The target was enhancing lycopene biosynthesis protein 1 from Enterobacteriaceae, or possibly one domain of it. Its binding site combined a helical stretch rich in hydrophobic side chains, nearby strands, and loops carrying charged residues.

Target sequence: MNWEIKNMLVCPDSGTAYAVAASPGDLDIIVWYKGSYFLRPGNMLTTSDLGLFVNGRQRDIELISCFPYTNSLWLYFQVRTECPGNNNQLLTNCPCEARCLFPYCPYGVPHNTPCLVT

The binder was an antibody Fv, numbered sequentially along each chain. All structures and binding outcomes described here came from computational prediction, not from experiment.

Starting design: VH: QVQLKESGPGLVAPSQSLSITCTVSGFSLADRNVSWIRQPPGKGLEWLGVIYMNGYIEYNSAFLSRLSISKDNSKSQVFLKMNSLQTDDTAIYYCVRSEHNALAVWGAGTTVTVSS VL: DVLMTQTPLSLPVSLGDQASISCRSSQSLDPFLEFILLEWYLQKPGQSPQLLIYKVSNRASGVPDRFSGSGSGTDFTLKINRVEAEDLGLYYCFQSTLSPFTFGGGTKLEIK

In silico complex, binder last:
């Protein structure tokens, strides 16, 4: 079964990620997952007995759960995943990475200075 | 150093509007959420709403008809406006920066008294 | 709305005692995230609240290790191992899993 990825979010506080996946003739879904590969808009996700494939290549993706897509549920995840990269296209540094569980930033941004003590 | 400072009118007559400005420093409003909390005298804490880093706003439904939150990222300011004040709106009003989805850095608060 | 019920309302202690404060939610706080958005705050007299514990069990920066949080579902607990004078004040739990976000009613930790 094939899905086109329409949108993405990462959650630095859990080390997990979310994506909106679409298939022709079906309702969109939100995919909640972890692993070393991050789904991006335009990717084609294929499920098979051999694993998960992105653009024809097997990738390290572990599905946690899936949800029916609604605007309100996506917004719920969008505002609660407190990564500025989810909202900014030109992110040069992570402003606070002390609690970021991603050892390698999903957006390819260098980890910034430690969070300031408040 | 992260700081938030509320500036409000102090005393307001009933039925009038409240405007409070939260001026922040040491961080960008594009990178952090800011919540508004109030505390009536001798009472507990009440969440009013949050403006998220992406600009989306979530209000406590009890205030939805008369509460407005906005921000200006370039001025490092968050605004609270509340219409149709009554005496039970007397409280200390706080703006609070989130971290790890929690209310991490609090302003000192500004006291608003609603009295004729 | 999620009702957060704190017990006890007042907790008189002697310095050095262990203290335990309970917070119960009217709905499960087990969310679609891998963490529960449940915090504990201390408000000392004349001061703004300060964050003690976030995501049930994580101590905020600068918070002594005598503070610990635990719980899941609807039942959450804050423990203070050896109460010190600086720990006295009002304690609040708070949930931001479900809108509107709600505080507990508060627990006053005070000297016997």
């Amino acid at each position: 079964m094939n899905w086109e990825i329409k949108n993405m979010l990462v959650c630095p506080d859990s080390g997990t990620a979310y994506a909106v996946a679409a298939s022709p003739g079906d309702l969109d879904i939100i995919v909640w997952y972890k692993g070393s590969y991050f789904l991006r808009p335009g990717n084609m996700l294929t499920t098979s007995d051999l694993g998960l494939f992105v653009n024809g290549r097997q990738r390290d993706i572990e599905l946690i759960s899936c949800f029916p897509y609604t605007n309100s549920l996506w917004l719920y995840f969008q505002v609660r995943t407190e990564c500025p990269g989810n909202n900014n296209q030109l992110l040069t540094n992570c402003p606070c990475e002390a609690r970021c569980l991603f050892p390698y930033c999903p957006y390819g941004v260098p980890h910034n200075t430690p969070c300031l003590v408040t | 150093q992260v700081q938030l400072k509320e500036s409000g009118p102090g005393l307001v007559a009933p039925s009038q509007s409240l405007s409070i400005t939260c001026t922040v420093s040491g961080f960008s409003l594009a990178d952090r959420n800011v919540s508004w909390i109030r505390q009536p005298p001798g009472k507990g804490l009440e969440w009013l709403g949050v403006i998220y880093m992406n600009g989306y706003i979530e209000y406590n439904s009890a205030f939805l008809s008369r509460l407005s939150i906005s921000k200006d990222n370039s001025k490092s300011q968050v605004f609270l406006k509340m219409n149709s004040l009554q005496t039970d709106d007397t409280a200390i009003y706080y703006c609070v920066r989130s971290e790890h989805n929690a209310l991490a850095v609090w302003g000192a608060g500004t006291t608003v008294t609603v009295s004729s | 709305d999620v009702l957060m019920t704190q017990t006890p309302l007042s907790l008189p202690v002697s310095l050095g005692d262990q203290a335990s404060i309970s917070c119960r939610s009217s709905q499960s706080l087990d969310p679609f995230l891998e963490f529960i958005l449940l915090e504990w705050y201390l408000q000392k007299p004349g001061q703004s609240p300060q964050l003690l514990i976030y995501k049930v069990s994580n101590r905020a920066s600068g918070v002594p290790d005598r503070f610990s949080g635990s719980g899941s579902g609807t039942d959450f607990t804050l423990k203070i191992n050896r109460v010190e004078a600086e720990d006295l004040g009002l304690y609040y739990c708070f949930q931001s899993t479900l809108s509107p976000f709600t505080f507990g009613g508060g627990t006053k930790l005070e000297i016997k």

In this first lead, the heavy chain lay against target L75, V79 and P84, with heavy N33 and N101 hydrogen bonding to target E82. Light CDR-L1 covered an aromatic patch that included target F67 and F77.

The first candidate, heavy D31Y with heavy I57K, was predicted to bind more tightly. In CDR-H1, heavy Y31 packed against target P84 and P95 as the aspartate had, but an aromatic ring may suit prolines better than a carboxylate does. Heavy position 57 had no steady contact before or after, and light Y54 lost a hydrogen bond to target R99. The contacts did not settle which edit helped. Both were carried forward.

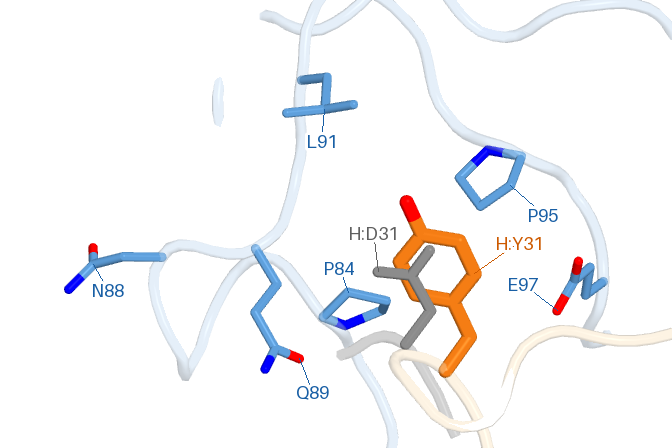
Heavy D31Y near target P84, L91 and P95, with the old side chain gray, the new one orange and target residues blue. Each close-up shows one of several predicted models, with close polar atoms joined by dashes; the discussion ignores those that don't recur across predictions.

Heavy N33Y, E58R and N101Q together were expected to give a far weaker binder. No reliable pose emerged. Both asparagines had hydrogen bonded to target E82, and heavy N101 also to the backbone of target R80, so larger side chains may not have fitted. Heavy E58R also put a positive charge near target R80. Any of these could have been responsible, and none was kept.

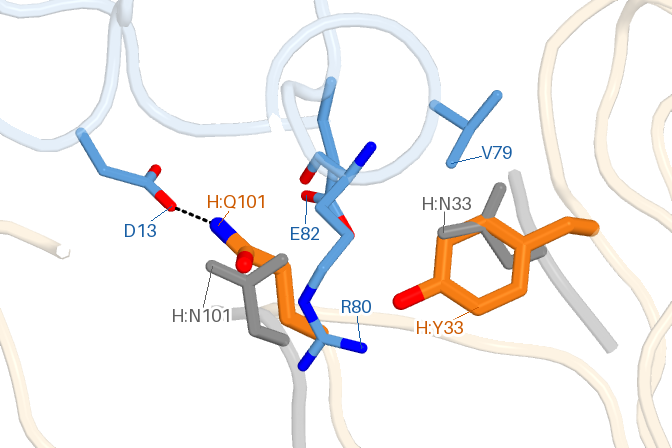
Heavy N101Q and N33Y with target V79, R80 and E82.

Heavy S98I and H100S, both in CDR-H3, left predicted binding about the same. Heavy position 98 only grazed target E82 with either side chain. Heavy S100 gave up the histidine's contacts with target D13 and R99 and made a backbone hydrogen bond to target E82, while the side chains of heavy N33 and N101 lost theirs. The current lead stayed.

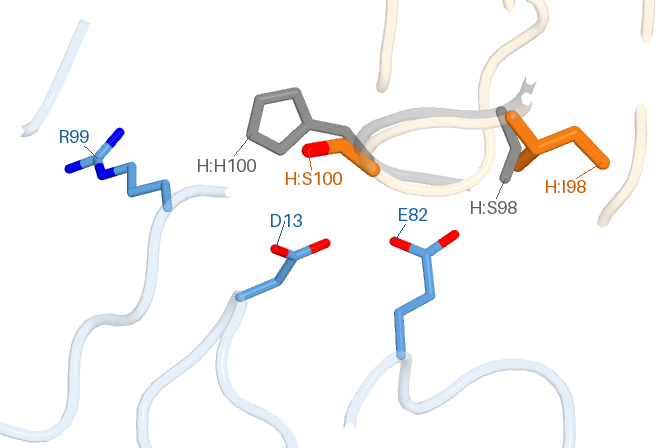
Heavy H100S and S98I with target D13, E82 and R99.

The candidate with heavy F27H, heavy E99P and light F35S was predicted to bind much more weakly. Light F35 had nestled against target C11, Y18, Y76, F77 and R80, whereas serine held no steady contact. Heavy N101 also lost hydrogen bonds to target R80 and E82, perhaps because proline altered CDR-H3. Heavy position 27 remained out of contact. Losing the light-chain ring was a plausible cause, though not an isolated one, and the edits were dropped.

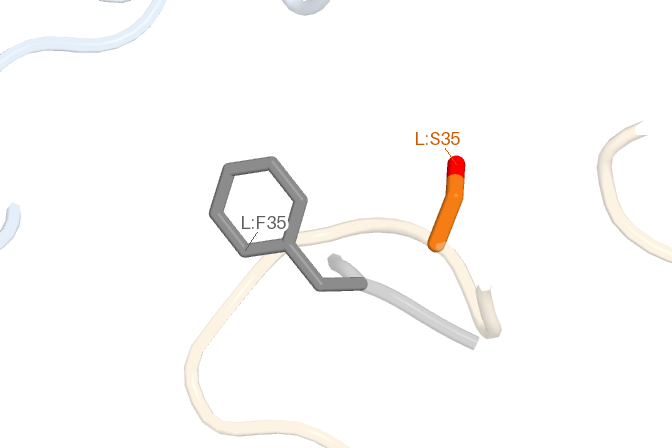
Light F35S, with the old binder laid onto the new pose and no target residue close enough to be drawn.

With heavy S98H and light L33P, the design was expected to be a stronger binder. Light P33 rested on target W32 just as leucine had, and heavy H98 still scarcely reached target E82. Heavy N33 lost its hydrogen bond to that glutamate, so the contacts offered no explanation for the gain. Proline may have steadied CDR-L1. This candidate became the current lead.

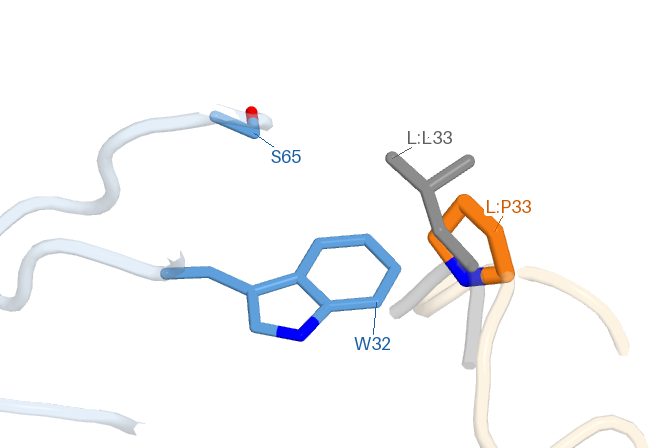
Light L33P with target W32 and S65.

Predicted binding was essentially unchanged by heavy Y56I and light K55Y. In CDR-H2, isoleucine took over the tyrosine's packing on target L75. In CDR-L2, tyrosine replaced the lysine's salt bridge to target D13 with a hydrogen bond and packing. Each seemed a workable substitute, but neither was adopted.

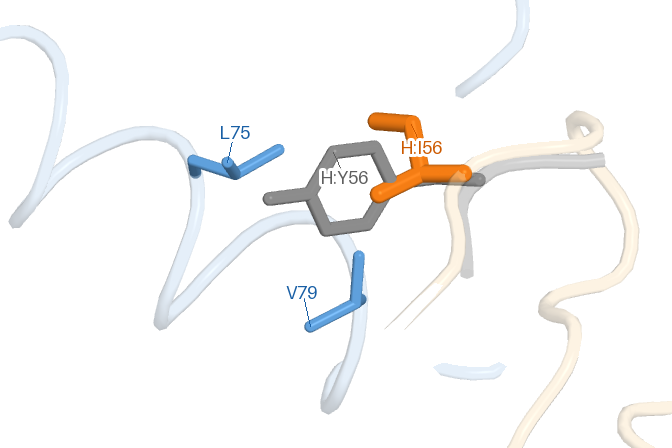
Heavy Y56I with target L75 and V79.

Heavy E99I, light P31L and light Y54T produced a candidate predicted to bind more tightly. Heavy E99 had only brushed target E82 and R99, whereas isoleucine packed on target A98. Removing a negative charge near target E82 and E97 may also have helped. Heavy N33 now hydrogen bonded to target E82 and the V79 backbone, although heavy H100 and N101 each lost a hydrogen bond. Neither light position had a steady contact before or after. All three edits entered the current lead.

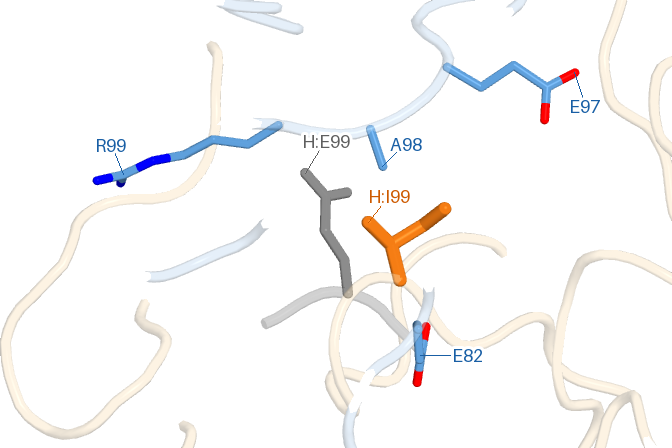
Heavy E99I with target E82, E97, A98 and R99.

Heavy G26E with heavy Y31F was expected to bind about as well as the current lead. Heavy position 26 stayed at the fringe, near target E97. Phenylalanine kept the tyrosine's packing on target P84 and L91 and added P95, suggesting that the hydroxyl mattered little. The pair was set aside.

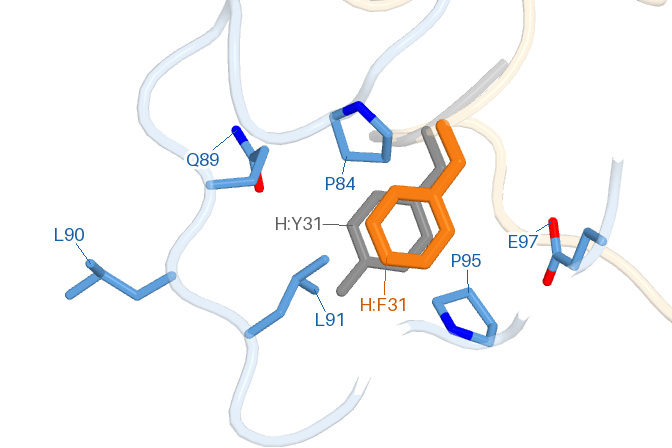
Heavy Y31F with target P84, L91 and P95.

Pairing heavy Y31F with light P33I made no appreciable difference to predicted binding. Heavy F31 lay against target P84, Q89 and P95, and light I33 against target W32. Leucine, proline and isoleucine had thus all reached that tryptophan, which weakened the idea that proline's rigidity was important. The current lead was retained.

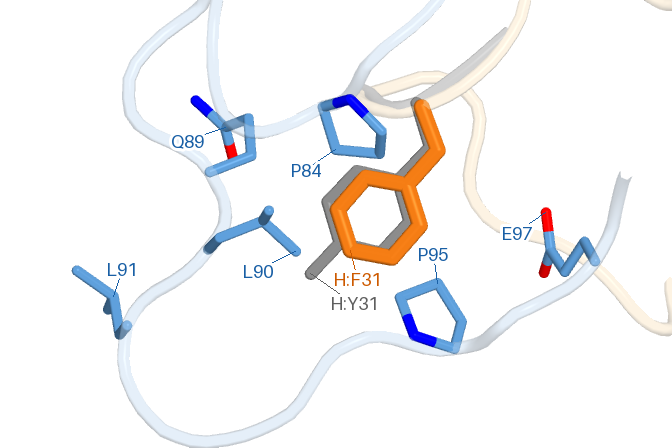
Heavy Y31F with target P84, Q89 and P95.

For heavy Y31I and light T97Q, predicted binding also held level. Heavy I31 kept target P84 and exchanged L91 for Q89 and E97, so an aromatic ring appeared dispensable there. Light Q97, in CDR-L3, preserved a backbone hydrogen bond to target Y76, a kind of bond that needs no particular side chain. Neither edit was carried forward.

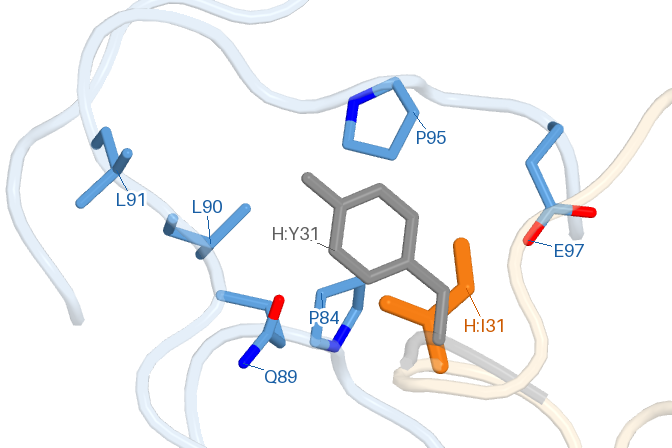
Heavy Y31I with target P84, Q89 and E97.

Heavy R32H and light L98D were expected to make the binder neither stronger nor weaker. The arginine's salt bridge to target E97 gave way to a hydrogen bond and packing from histidine, which apparently sufficed. Light position 98 remained peripheral to target R80, even as an aspartate. The current lead stood.

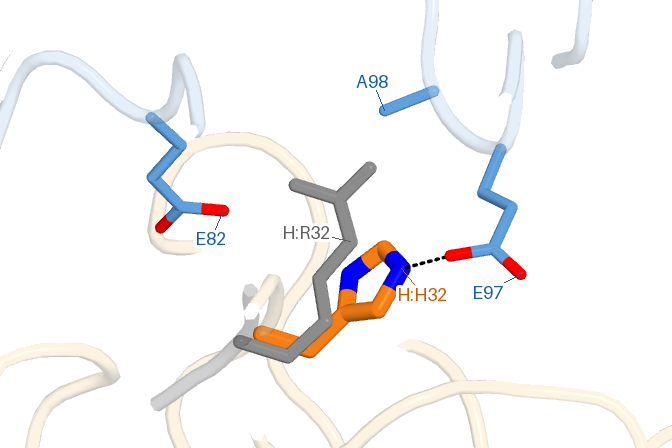
Heavy R32H with target E82, E97 and A98.

The combination of heavy A30S and E58Y was predicted to bind much as the current lead did. Heavy S30 made closer contact with target Q89 than alanine had. Heavy E58 had been only in slight contact with target R80, and tyrosine found no steady partner, suggesting that the glutamate contributed little in this design. These edits were not kept.

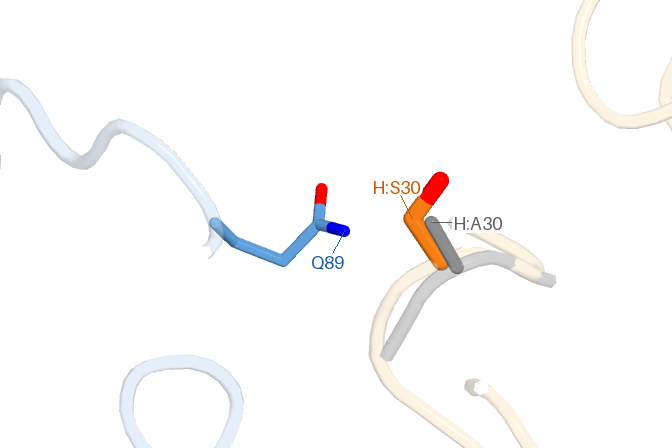
Heavy A30S with target Q89.

Heavy R32I, heavy Y52N and light T97R gave a candidate expected to be a much weaker binder. The pose shifted. Unlike histidine, isoleucine at heavy position 32 could offer target E97 no polar partner, and it lost contact. Heavy N33 also lost its bond to target E82. Heavy N52 still packed on target V79 and added a hydrogen bond to the Q78 backbone, and light R97 added one to target Y76. The new bonds evidently did not compensate, though no single edit could be blamed. All were discarded.

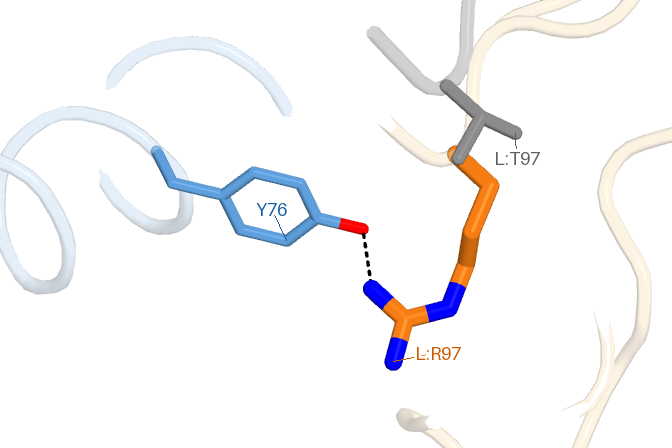
Light T97R with target Y76.

Heavy H98T with heavy I99E was predicted to bind more weakly. Heavy position 98 remained marginal to target E82. The restored glutamate at heavy position 99 lost the packing on target A98, and heavy N33 lost its bond to the target V79 backbone. This mirrored the earlier gain with isoleucine and pointed to heavy position 99, although it was never edited alone. The current lead was left intact.

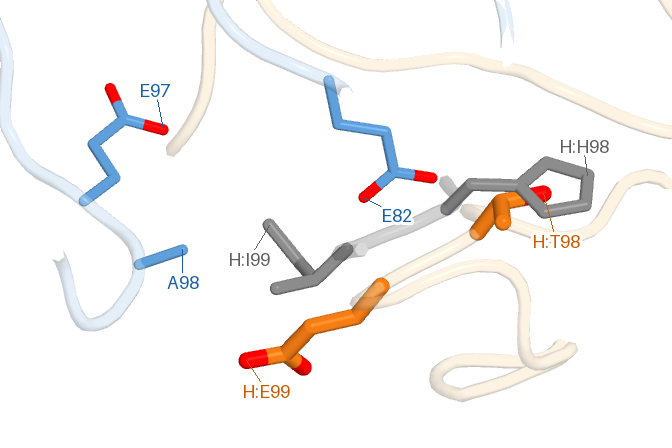
Heavy I99E and H98T with target E82, E97 and A98.

The best design overall was therefore the seventh candidate, carrying heavy D31Y, I57K, S98H and E99I with light P31L, L33P and Y54T. It was expected to be a far stronger binder than the starting design, and its modelled interface was a confident one.

Final design: VH: QVQLKESGPGLVAPSQSLSITCTVSGFSLAYRNVSWIRQPPGKGLEWLGVIYMNGYKEYNSAFLSRLSISKDNSKSQVFLKMNSLQTDDTAIYYCVRHIHNALAVWGAGTTVTVSS VL: DVLMTQTPLSLPVSLGDQASISCRSSQSLDLFPEFILLEWYLQKPGQSPQLLITKVSNRASGVPDRFSGSGSGTDFTLKINRVEAEDLGLYYCFQSTLSPFTFGGGTKLEIK

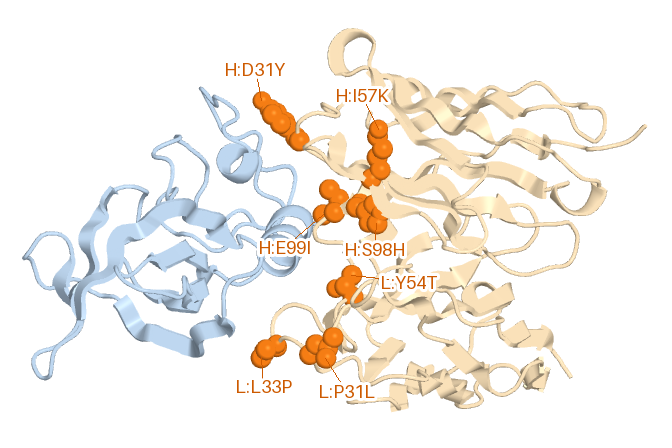
The whole final complex, with the target pale blue, the binder pale orange and side chains that differ from the start as orange spheres.

For this target, the predictions favored a polar center flanked by hydrophobic packing. At the center, heavy N33 and N101 hydrogen bonded to target E82 and the backbone of V79 and R80. On one flank, light F32 and F35 covered target Y76 and F77, with a nonpolar residue at light position 33 against target W32. On the other, target P84 accepted tyrosine, phenylalanine or isoleucine at heavy position 31, and isoleucine suited heavy position 99 beside target A98. Target E97 appeared to want a hydrogen bond donor, arginine or histidine, at heavy position 32.

The changes to avoid, each seen only in combination with others, were enlarging the two heavy-chain asparagines, shrinking light F35, making heavy position 32 nonpolar, and placing glutamate or proline at heavy position 99.